# An antibody Fv against a lipoyl-binding domain

The surface this binder covers spans several short strands, their connecting loops and a helix near the target's C-terminus, and it mixes glutamates with nonpolar and basic side chains. The target is a lipoyl-binding domain-containing protein from Pseudomonadota. Every structure and outcome here comes from computation, with no affinity measured.

Target sequence: MSDIKAVTMPKIGLTMEEGTIAAWQVAEGDTVAPGQHIVDVEIEKSTNEVEARAAGVLRRQVAEEGEVLPVGGLMAVIAPADAGDVEIDAFIRNFKPVETA

Starting Fv: VH: DVQLQESGPSLVKPSQTLSLTCSVTGDSITSGYWSWIRKFPGNRLEYMGYVSVKGKTYYNPSLKSRISITRDTSKNQYYLDLNSVTTEDTATYYCANNAPYYWGQGTLVTVSA VL: DIVLTQSPATLSVTPGNSVSLSCRASQSVSYLFHWYQQKSHESPRLLIKYINIRESGIPSRFSGSGSGTDFTLSINSVETEDFGMYFCQQRVDYPITFGGGTKLEIK

Modelled complex:
Amino acid sequence: MSDIKAVTMPKIGLTMEEGTIAAWQVAEGDTVAPGQHIVDVEIEKSTNEVEARAAGVLRRQVAEEGEVLPVGGLMAVIAPADAGDVEIDAFIRNFKPVETA
Amino acid sequence: DVQLQESGPSLVKPSQTLSLTCSVTGDSITSGYWSWIRKFPGNRLEYMGYVSVKGKTYYNPSLKSRISITRDTSKNQYYLDLNSVTTEDTATYYCANNAPYYWGQGTLVTVSA
Amino acid sequence: DIVLTQSPATLSVTPGNSVSLSCRASQSVSYLFHWYQQKSHESPRLLIKYINIRESGIPSRFSGSGSGTDFTLSINSVETEDFGMYFCQQRVDYPITFGGGTKLEIK
Repeated sequence: MSDIKAVTMPKIGLTMEEGTIAAWQVAEGDTVAPGQHIVDVEIEKSTNEVEARAAGVLRRQVAEEGEVLPVGGLMAVIAPADAGDVEIDAFIRNFKPVETA
Repeated sequence: DVQLQESGPSLVKPSQTLSLTCSVTGDSITSGYWSWIRKFPGNRLEYMGYVSVKGKTYYNPSLKSRISITRDTSKNQYYLDLNSVTTEDTATYYCANNAPYYWGQGTLVTVSA
Repeated sequence: DIVLTQSPATLSVTPGNSVSLSCRASQSVSYLFHWYQQKSHESPRLLIKYINIRESGIPSRFSGSGSGTDFTLSINSVETEDFGMYFCQQRVDYPITFGGGTKLEIK
């Protein structure tokens, strides 16, 4: 099993339902480290930094700047450089966020 | 609120280029996805393509050789060019943003000799 | 391409009754699945986003459900303003595709 990790839209406030991709700080193919600032999201007019929680390669930038996603929505995929594209695409296609409250 | 409005000719002859403008108010086209979608007689919807931040474009493969989507950020407008039209391109053309969340009013374009 | 098949094509209903509209995908679809409503002489509007989240301003009689390949739009106690076309959409995979639509009409 490849070590495929989701980067998801964080829940910042109790009533938050959605966030917007404000700015990507890394590109597809970049190596990322835990704690690295990889994307800014805008939530209720407040910009929030999102950091990588795993080491690896940013293999997919699933959401583009300006895109609106629900809490837990898939923004990117971090995986080893040699993880298969088919497995990554299947991960994205079948991804389900935690149900929002 | 974001508003989108299509403009352009309502009648185009076969083999010509169909050119439409989408004028956007209430948000900047420098963020988000800005799409063209068409609805054929019989209610079939087709996603045609988009232009997004930094000017990146995507075109439906069914239209790849005929379609161009461009923008003018100083006018907050984006455009559709569809080359070599046939009567099968008769449809209502919509501009739309993002998922899409907001749609324009739509403009009927008839392709007829 | 992911094909979305909506059924029935036409659904005749008396106001006050409840209905369910079906959308079936040719492949598994994740949460990037939406419903649009288009009334006569209007543009489409977003009705339900992410399978089951109502867009702002949409009455609570509308609800969405489903997963995988099978999705349902439910309208409890249909009102006369609800008549029109309903389209499902997926944006999991490109090209983005729509269903063929269900026409909801008065009986």

Residues are numbered sequentially along each chain, without an antibody numbering scheme. Each trial edits the incumbent, the best design so far. The first incumbent is the starting Fv, which cannot be placed reliably on the target.

## CDR-H1 and the light-chain loops

Trial 1 combines heavy-chain G32→V in CDR-H1 with light-chain Y31→T in CDR-L1. Judged against the incumbent, the variant's predicted hold on the target is looser. The edits add a branched side chain at a flexible position and remove an aromatic ring, but both poses are too uncertain to blame either.

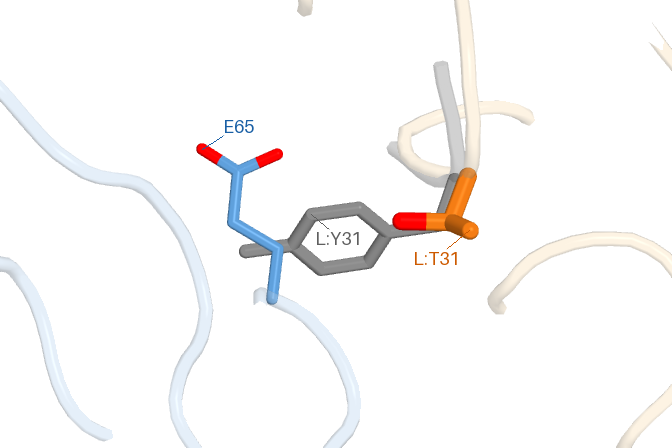
Light-chain Y31→T and target E65, with the old binder laid onto the new pose; close-ups show old side chains in gray, new ones in orange and target residues in blue. Only one of the repeated predictions is pictured each time, with dashes for its possible hydrogen bonds; the discussion ignores those that don't recur across predictions.

In trial 2, carrying light-chain Y50→G in CDR-L2, the binder is predicted to be impaired in binding. Glycine gives up the ring and hydroxyl and can loosen a loop, though without a dependable pose no contact explains the loss.

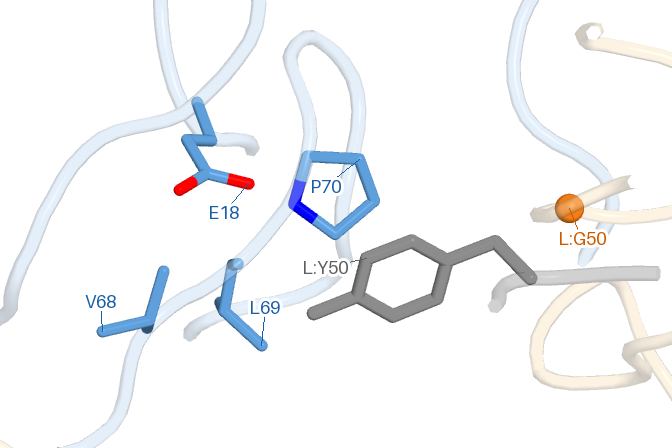
Light-chain Y50→G with target E18, V68, L69 and P70.

Trial 3 places light-chain V92→L in CDR-L3, which shifts predicted binding favorably. A credible pose now emerges, with the leucine against R93 in the target's helix. Its extra reach plausibly lets it meet the hydrocarbon stem of that arginine. The edit is carried forward.

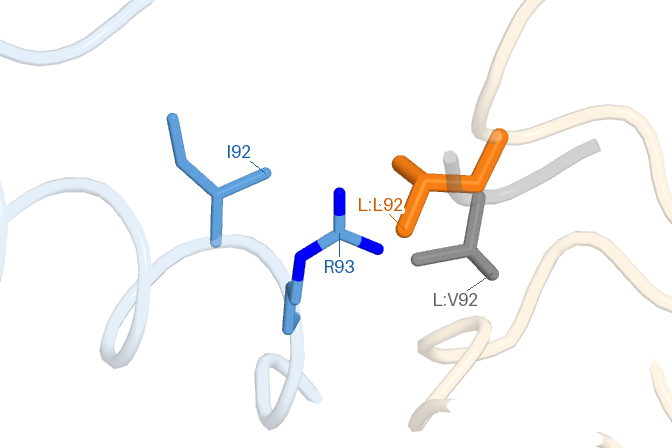
Light-chain V92→L with target I92 and R93.

## Around the target's E64–V68 stretch

Trial 4 pairs heavy-chain Y33→L in CDR-H1 with light-chain E55→N in CDR-L2, and the pair is expected to be highly beneficial for binding. The tyrosine hydrogen-bonds to target E64 and rests against G66 and E67; leucine keeps only the packing. Heavy-chain Y50 also loses its bond to target E64, while heavy-chain N98 settles against target V68.

A smaller side chain may let the loops sit closer. Light-chain position 55 makes no lasting contact either way, but dropping a negative charge could also help near so many glutamates. Their shares cannot be separated, and both edits stay.

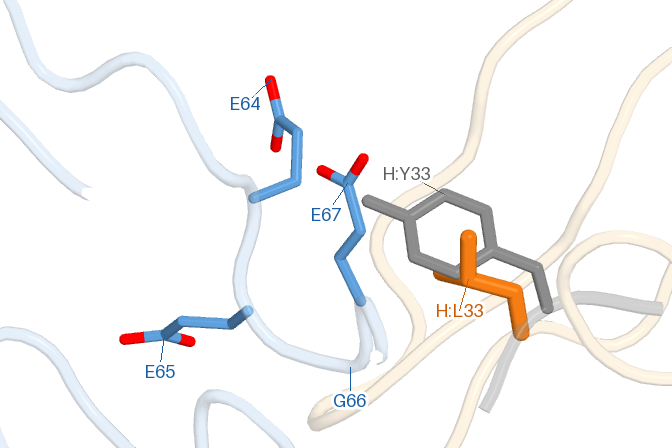
Heavy-chain Y33→L with target E64, E65, G66 and E67.

Trial 5 makes heavy-chain S52→A in CDR-H2 and light-chain R91→Y in CDR-L3. The bottom line is much poorer predicted binding. The serine grazes target E65, and alanine grazes E64 and E65. The arginine has no persistent partner, while tyrosine just brushes target E67. Such small contact changes do not account for the drop.

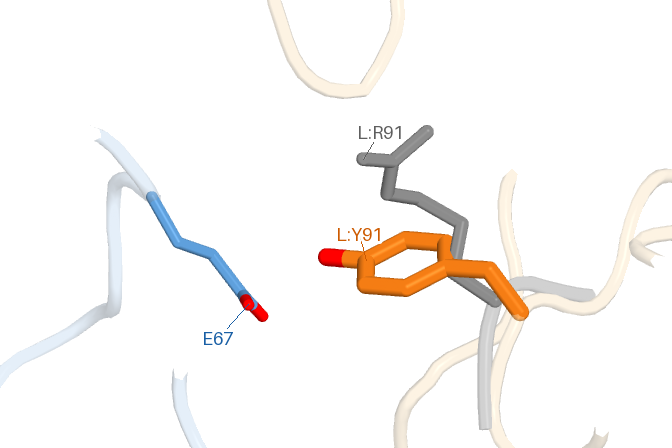
Light-chain R91→Y with target E67.

Trial 6 sets light-chain R91→N alone against the incumbent, and its modelled binding is far inferior. Asparagine only skims target E67. Elsewhere, heavy-chain Y101 lets go of target E18, and light-chain S28 loses a backbone hydrogen bond to target R93. I infer that the arginine supports the whole pose, perhaps through its positive charge near the acidic strand, which would also fit the tyrosine result.

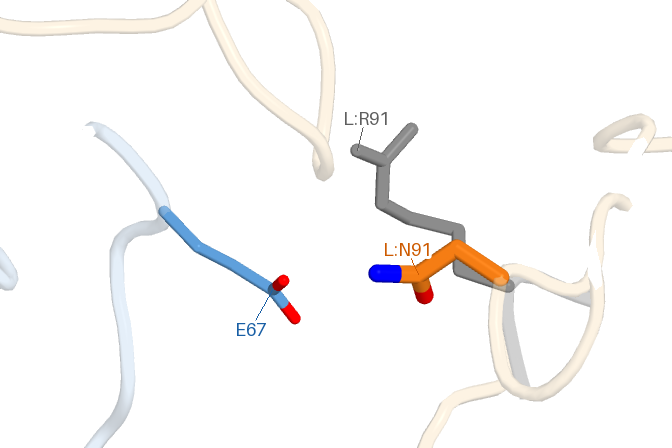
Light-chain R91→N with target E67.

Trial 7 combines heavy-chain I29→N in CDR-H1 with two reversions, heavy-chain L33→Y and light-chain N55→E. The predicted grip is looser than the incumbent's. The tyrosine lies against target E64 instead of G66 and E67, and the other edited positions have no stable target contact before or after. Heavy-chain V53, K56 and N98 lose their contacts with target E65, E64 and V68, respectively. The heavy chain seems to be seated differently, though no single edit can be held responsible.

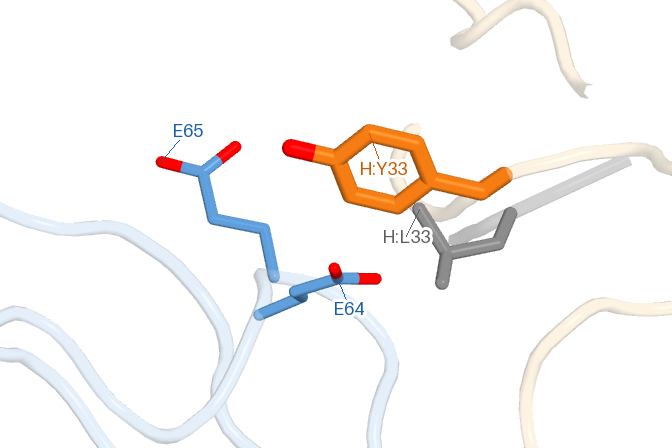
Heavy-chain L33→Y with target E64 and E65, the old binder laid onto the new pose.

In trial 8, with heavy-chain L33→R and S52→H, the binder's computed binding is severely impaired. Leucine's packing against target G66 and E67 and serine's light touch on E65 give way to an unreliable pose. Arginine might seem suited to an acidic surface, but these larger side chains may not fit so close to it.

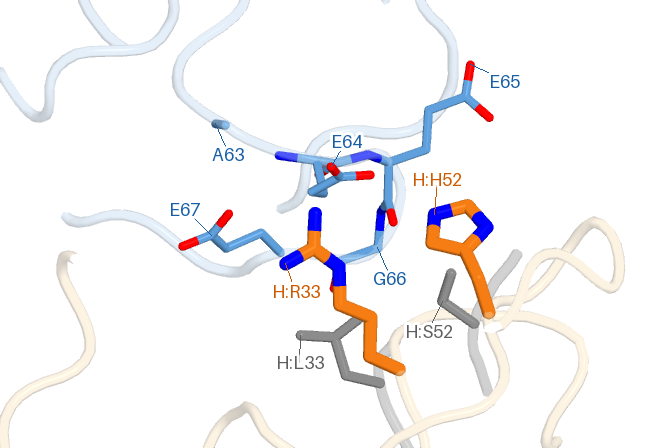
Heavy-chain L33→R and S52→H with target A63 through E67, the variant laid onto the earlier design's pose.

Trial 9 brings together heavy-chain S52→A, heavy-chain T57→V and light-chain R91→Y, shifting predicted binding very unfavorably. The alanine and tyrosine make the same glancing contacts as in trial 5, and heavy-chain N98 leaves target V68. Position 57, in CDR-H2, engages the target as neither threonine nor valine. Losing the arginine is again a reasonable suspect.

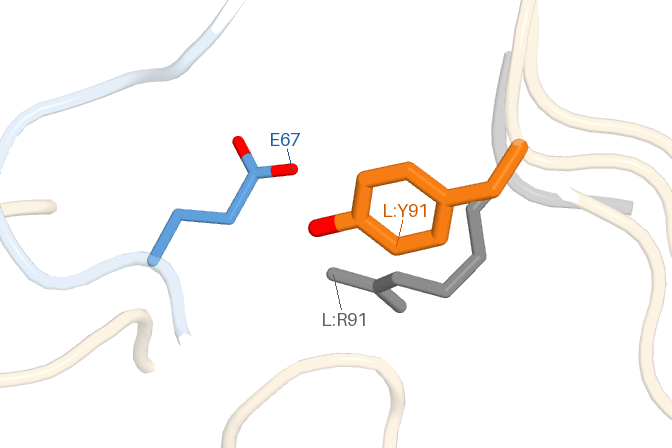
Light-chain R91→Y with target E67.

Trial 10 couples heavy-chain L33→Y with heavy-chain Y101→W in CDR-H3, a combination predicted to be strongly detrimental to binding. Tyrosine at 33 keeps the packing with target G66 and E67, and both leans on and hydrogen-bonds to E64. At 101, however, the original tyrosine hydrogen-bonds to target E18 and packs against E18 and V68, whereas tryptophan, bulkier and without the hydroxyl, merely grazes V68. Heavy-chain N98 loses that valine too. The gains at target E64 apparently cannot offset these losses.

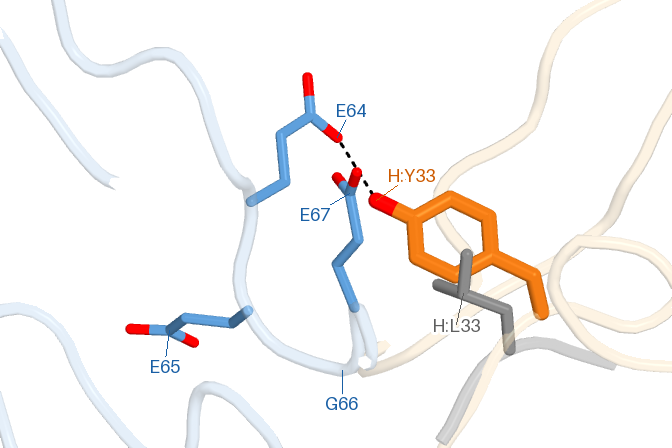
Heavy-chain L33→Y with target E64, E65, G66 and E67.

## The target's helix and acidic loop

Trial 11 makes light-chain S30→R in CDR-L1, and the upshot is poorer predicted binding. The serine nestles against target R93, with a backbone-to-backbone hydrogen bond to it and a further bond to the F95 backbone. Arginine bonds only to the backbone of target I92. Light-chain S28 loses its hydrogen bonds to target R93, and heavy-chain V53 comes away from target E65. Light-chain K49 and Y50 gain contacts at target E17 and E18, but these do not appear to compensate.

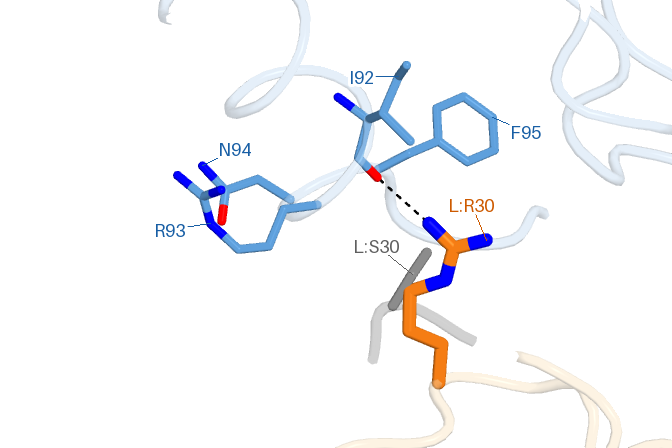
Light-chain S30→R with target I92, R93, N94 and F95.

Trial 12 tests heavy-chain S52→R, heavy-chain K56→N and light-chain L92→M, and modelled binding is far inferior to the incumbent's. The edits enlarge a residue beside target E65, remove a CDR-H2 lysine that forms a salt bridge with E64, and replace the leucine lying against R93. Any could matter, and the new pose is too uncertain to say which.

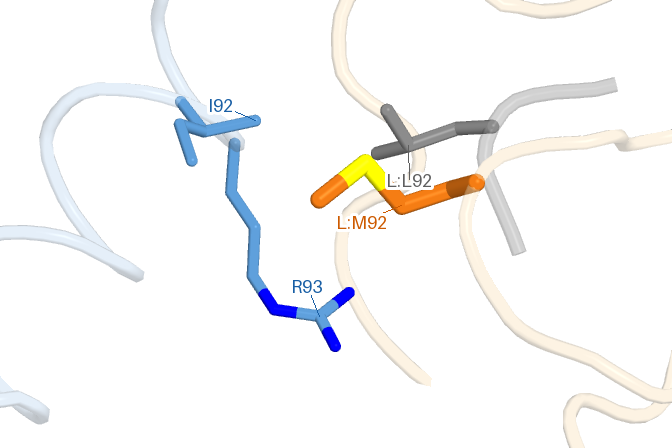
Light-chain L92→M with target I92 and R93.

Trial 13 makes light-chain S30→D, and the predicted hold is looser. Aspartate packs against target K96 and forms a salt bridge with it, but gives up serine's bonds to R93 and F95. Light-chain S28 loses target R93 altogether, while light-chain K49 and Y50 again pick up target E17 and E18. Since both charges fare worse here, a small neutral residue probably fits best against the end of the helix.

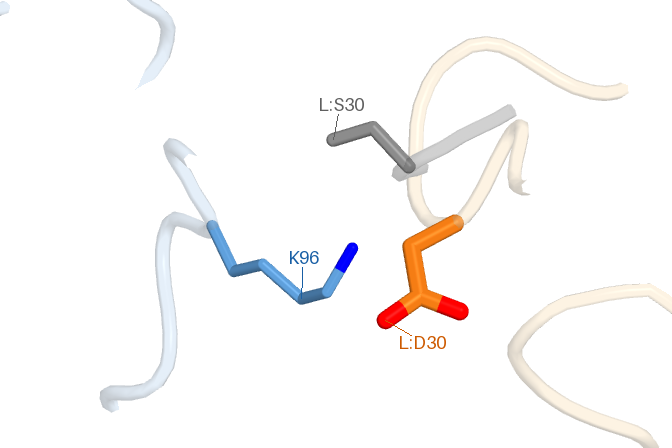
Light-chain S30→D with target K96, the old binder laid onto the new pose.

In trial 14, carrying heavy-chain S31→A in CDR-H1 and heavy-chain S52→E, the binder is expected to be greatly impaired in binding. Alanine cannot keep the serine's hydrogen bond to target E42, and the new glutamate sits close to the like charge of target E65. Both changes plausibly hurt, even though heavy-chain Y50 gains a bond to target E64 and heavy-chain K54 comes against E65.

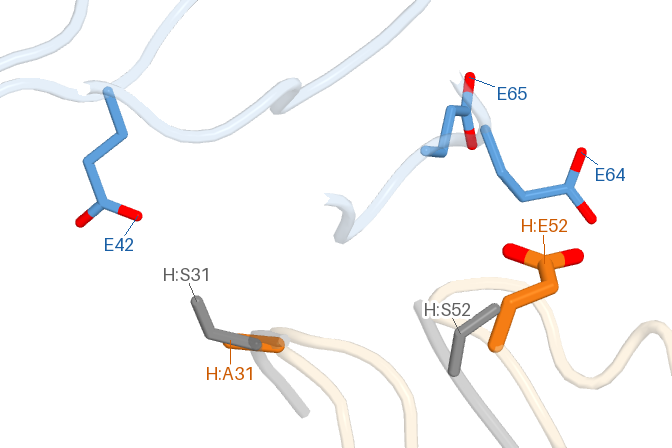
Heavy-chain S52→E and S31→A with target E42, E64 and E65.

## Across the target's loop and central strand

Trial 15 places light-chain Y50→L in the incumbent and shifts computed binding sharply for the worse. Leucine preserves the packing against target P70 but has no hydroxyl for the hydrogen bond to the V68 backbone. Heavy-chain L33, K54 and Y101 also lose contacts with target G66, E65 and E18, respectively. Taken with the earlier glycine, this suggests that the full tyrosine helps position both chains.

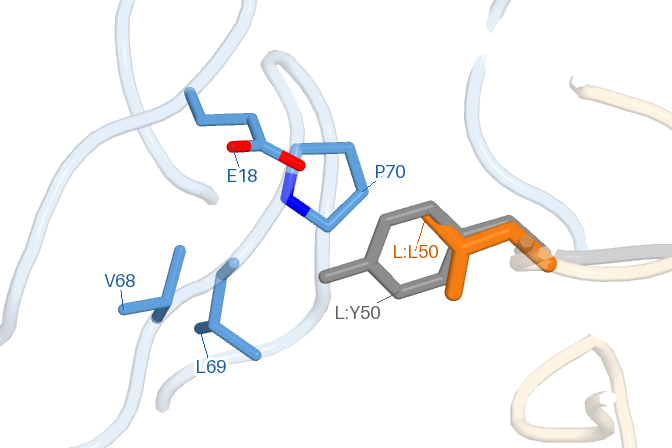
Light-chain Y50→L with target E18, V68, L69 and P70.

Trial 16 makes light-chain Y94→K in CDR-L3, which is predicted to be beneficial for binding. The tyrosine has no lasting partner, whereas lysine reaches target E64 and forms a salt bridge. Heavy-chain Y50 gains a hydrogen bond to that glutamate, and heavy-chain S52 gains one to the target's E65 backbone. Heavy-chain K56 loses its bridge to target E64, and light-chain Y50 its bond to the target's V68 backbone, so that bond alone is unlikely to explain trial 15. Putting a positive charge at an idle position seems worth the exchange, and the edit is kept.

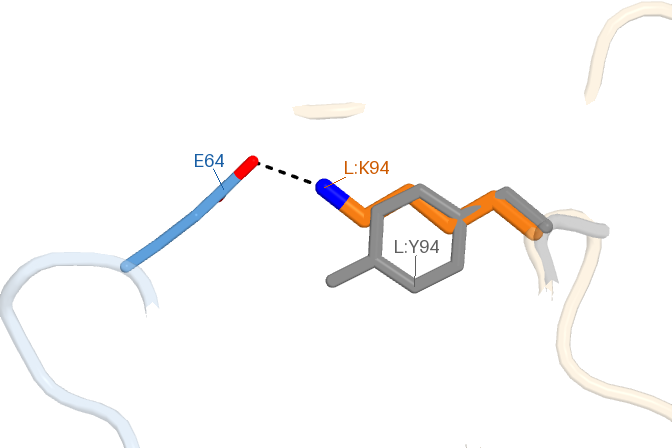
Light-chain Y94→K with target E64.

Trial 17 combines heavy-chain S52→A and V53→P in CDR-H2 with heavy-chain N98→P in CDR-H3. The net result is improved predicted binding. Alanine gives up the bond to the target's E65 backbone and only brushes that residue. Proline at 53 extends valine's packing from target E65 to G66, proline at 98 keeps the contact with V68, and heavy-chain Y50 now also rests against target E64.

The prolines may stiffen their loops in a suitable shape, although no edit is isolated. All three are kept. Alanine is tolerated in this setting, which points further to light-chain R91→Y as the problem in trials 5 and 9.

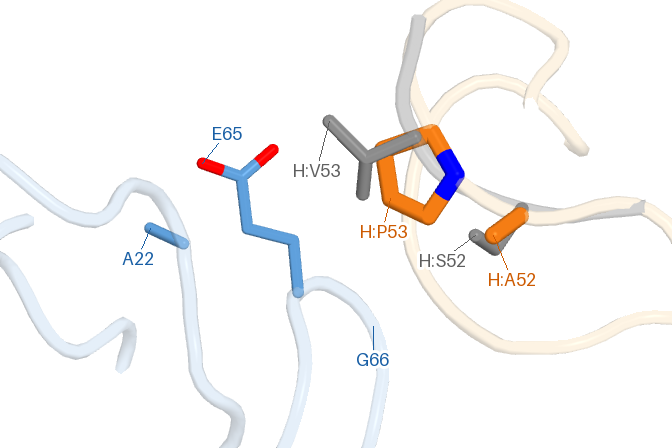
Heavy-chain V53→P and S52→A with target A22, E65 and G66.

## The whole interface

The best design overall is the trial 17 variant, which has a confidently modelled interface and is predicted to bind far better than the start. It carries heavy-chain Y33→L, S52→A, V53→P and N98→P, and light-chain E55→N, V92→L and Y94→K.

Final Fv: VH: DVQLQESGPSLVKPSQTLSLTCSVTGDSITSGLWSWIRKFPGNRLEYMGYVAPKGKTYYNPSLKSRISITRDTSKNQYYLDLNSVTTEDTATYYCANPAPYYWGQGTLVTVSA VL: DIVLTQSPATLSVTPGNSVSLSCRASQSVSYLFHWYQQKSHESPRLLIKYINIRNSGIPSRFSGSGSGTDFTLSINSVETEDFGMYFCQQRLDKPITFGGGTKLEIK

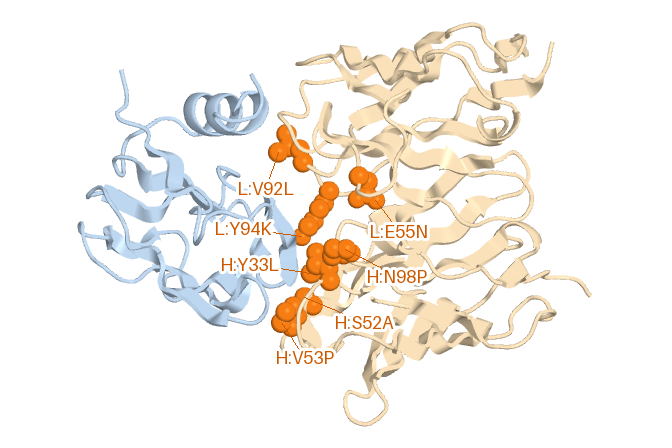
The final complex, with the target in pale blue, the binder in pale orange and the side chains that differ from the start as orange spheres.

The predictions favor long, positive side chains facing the target's glutamates. In the final model, light-chain K94 and heavy-chain K56 pair with target E64, heavy-chain K54 with E65, and light-chain K49 with E18. Light-chain R91 now bridges to target E67 and hydrogen-bonds to the V68 backbone. At the basic sites the charges reverse, with heavy-chain D27 meeting target K45 and light-chain D93 meeting target R93.

Close to target E65 through V68, the favored residues are compact and nonpolar: heavy-chain L33, A52, P53 and P98. Tyrosines supply both packing and hydrogen bonds, with heavy-chain Y101 and light-chain Y50 at target E18, and heavy-chain Y50 at E64. Light-chain Y31 covers target P70, G73, F95 and P97 and bonds to the L74 backbone. At the helix, the models favor small, neutral light-chain S28 and S30 bonding to the target's backbone, with light-chain L92 against target R93.

The predictions argue most directly against replacing light-chain R91 or Y50, or putting a charge at light-chain position 30. Less certainly, since these edits came with others, they disfavor bulky residues at heavy-chain 33, large or acidic ones at heavy-chain 52, and tryptophan at heavy-chain 101. A new salt bridge is favored where it uses an idle position and leaves the close fit around the target's helix intact.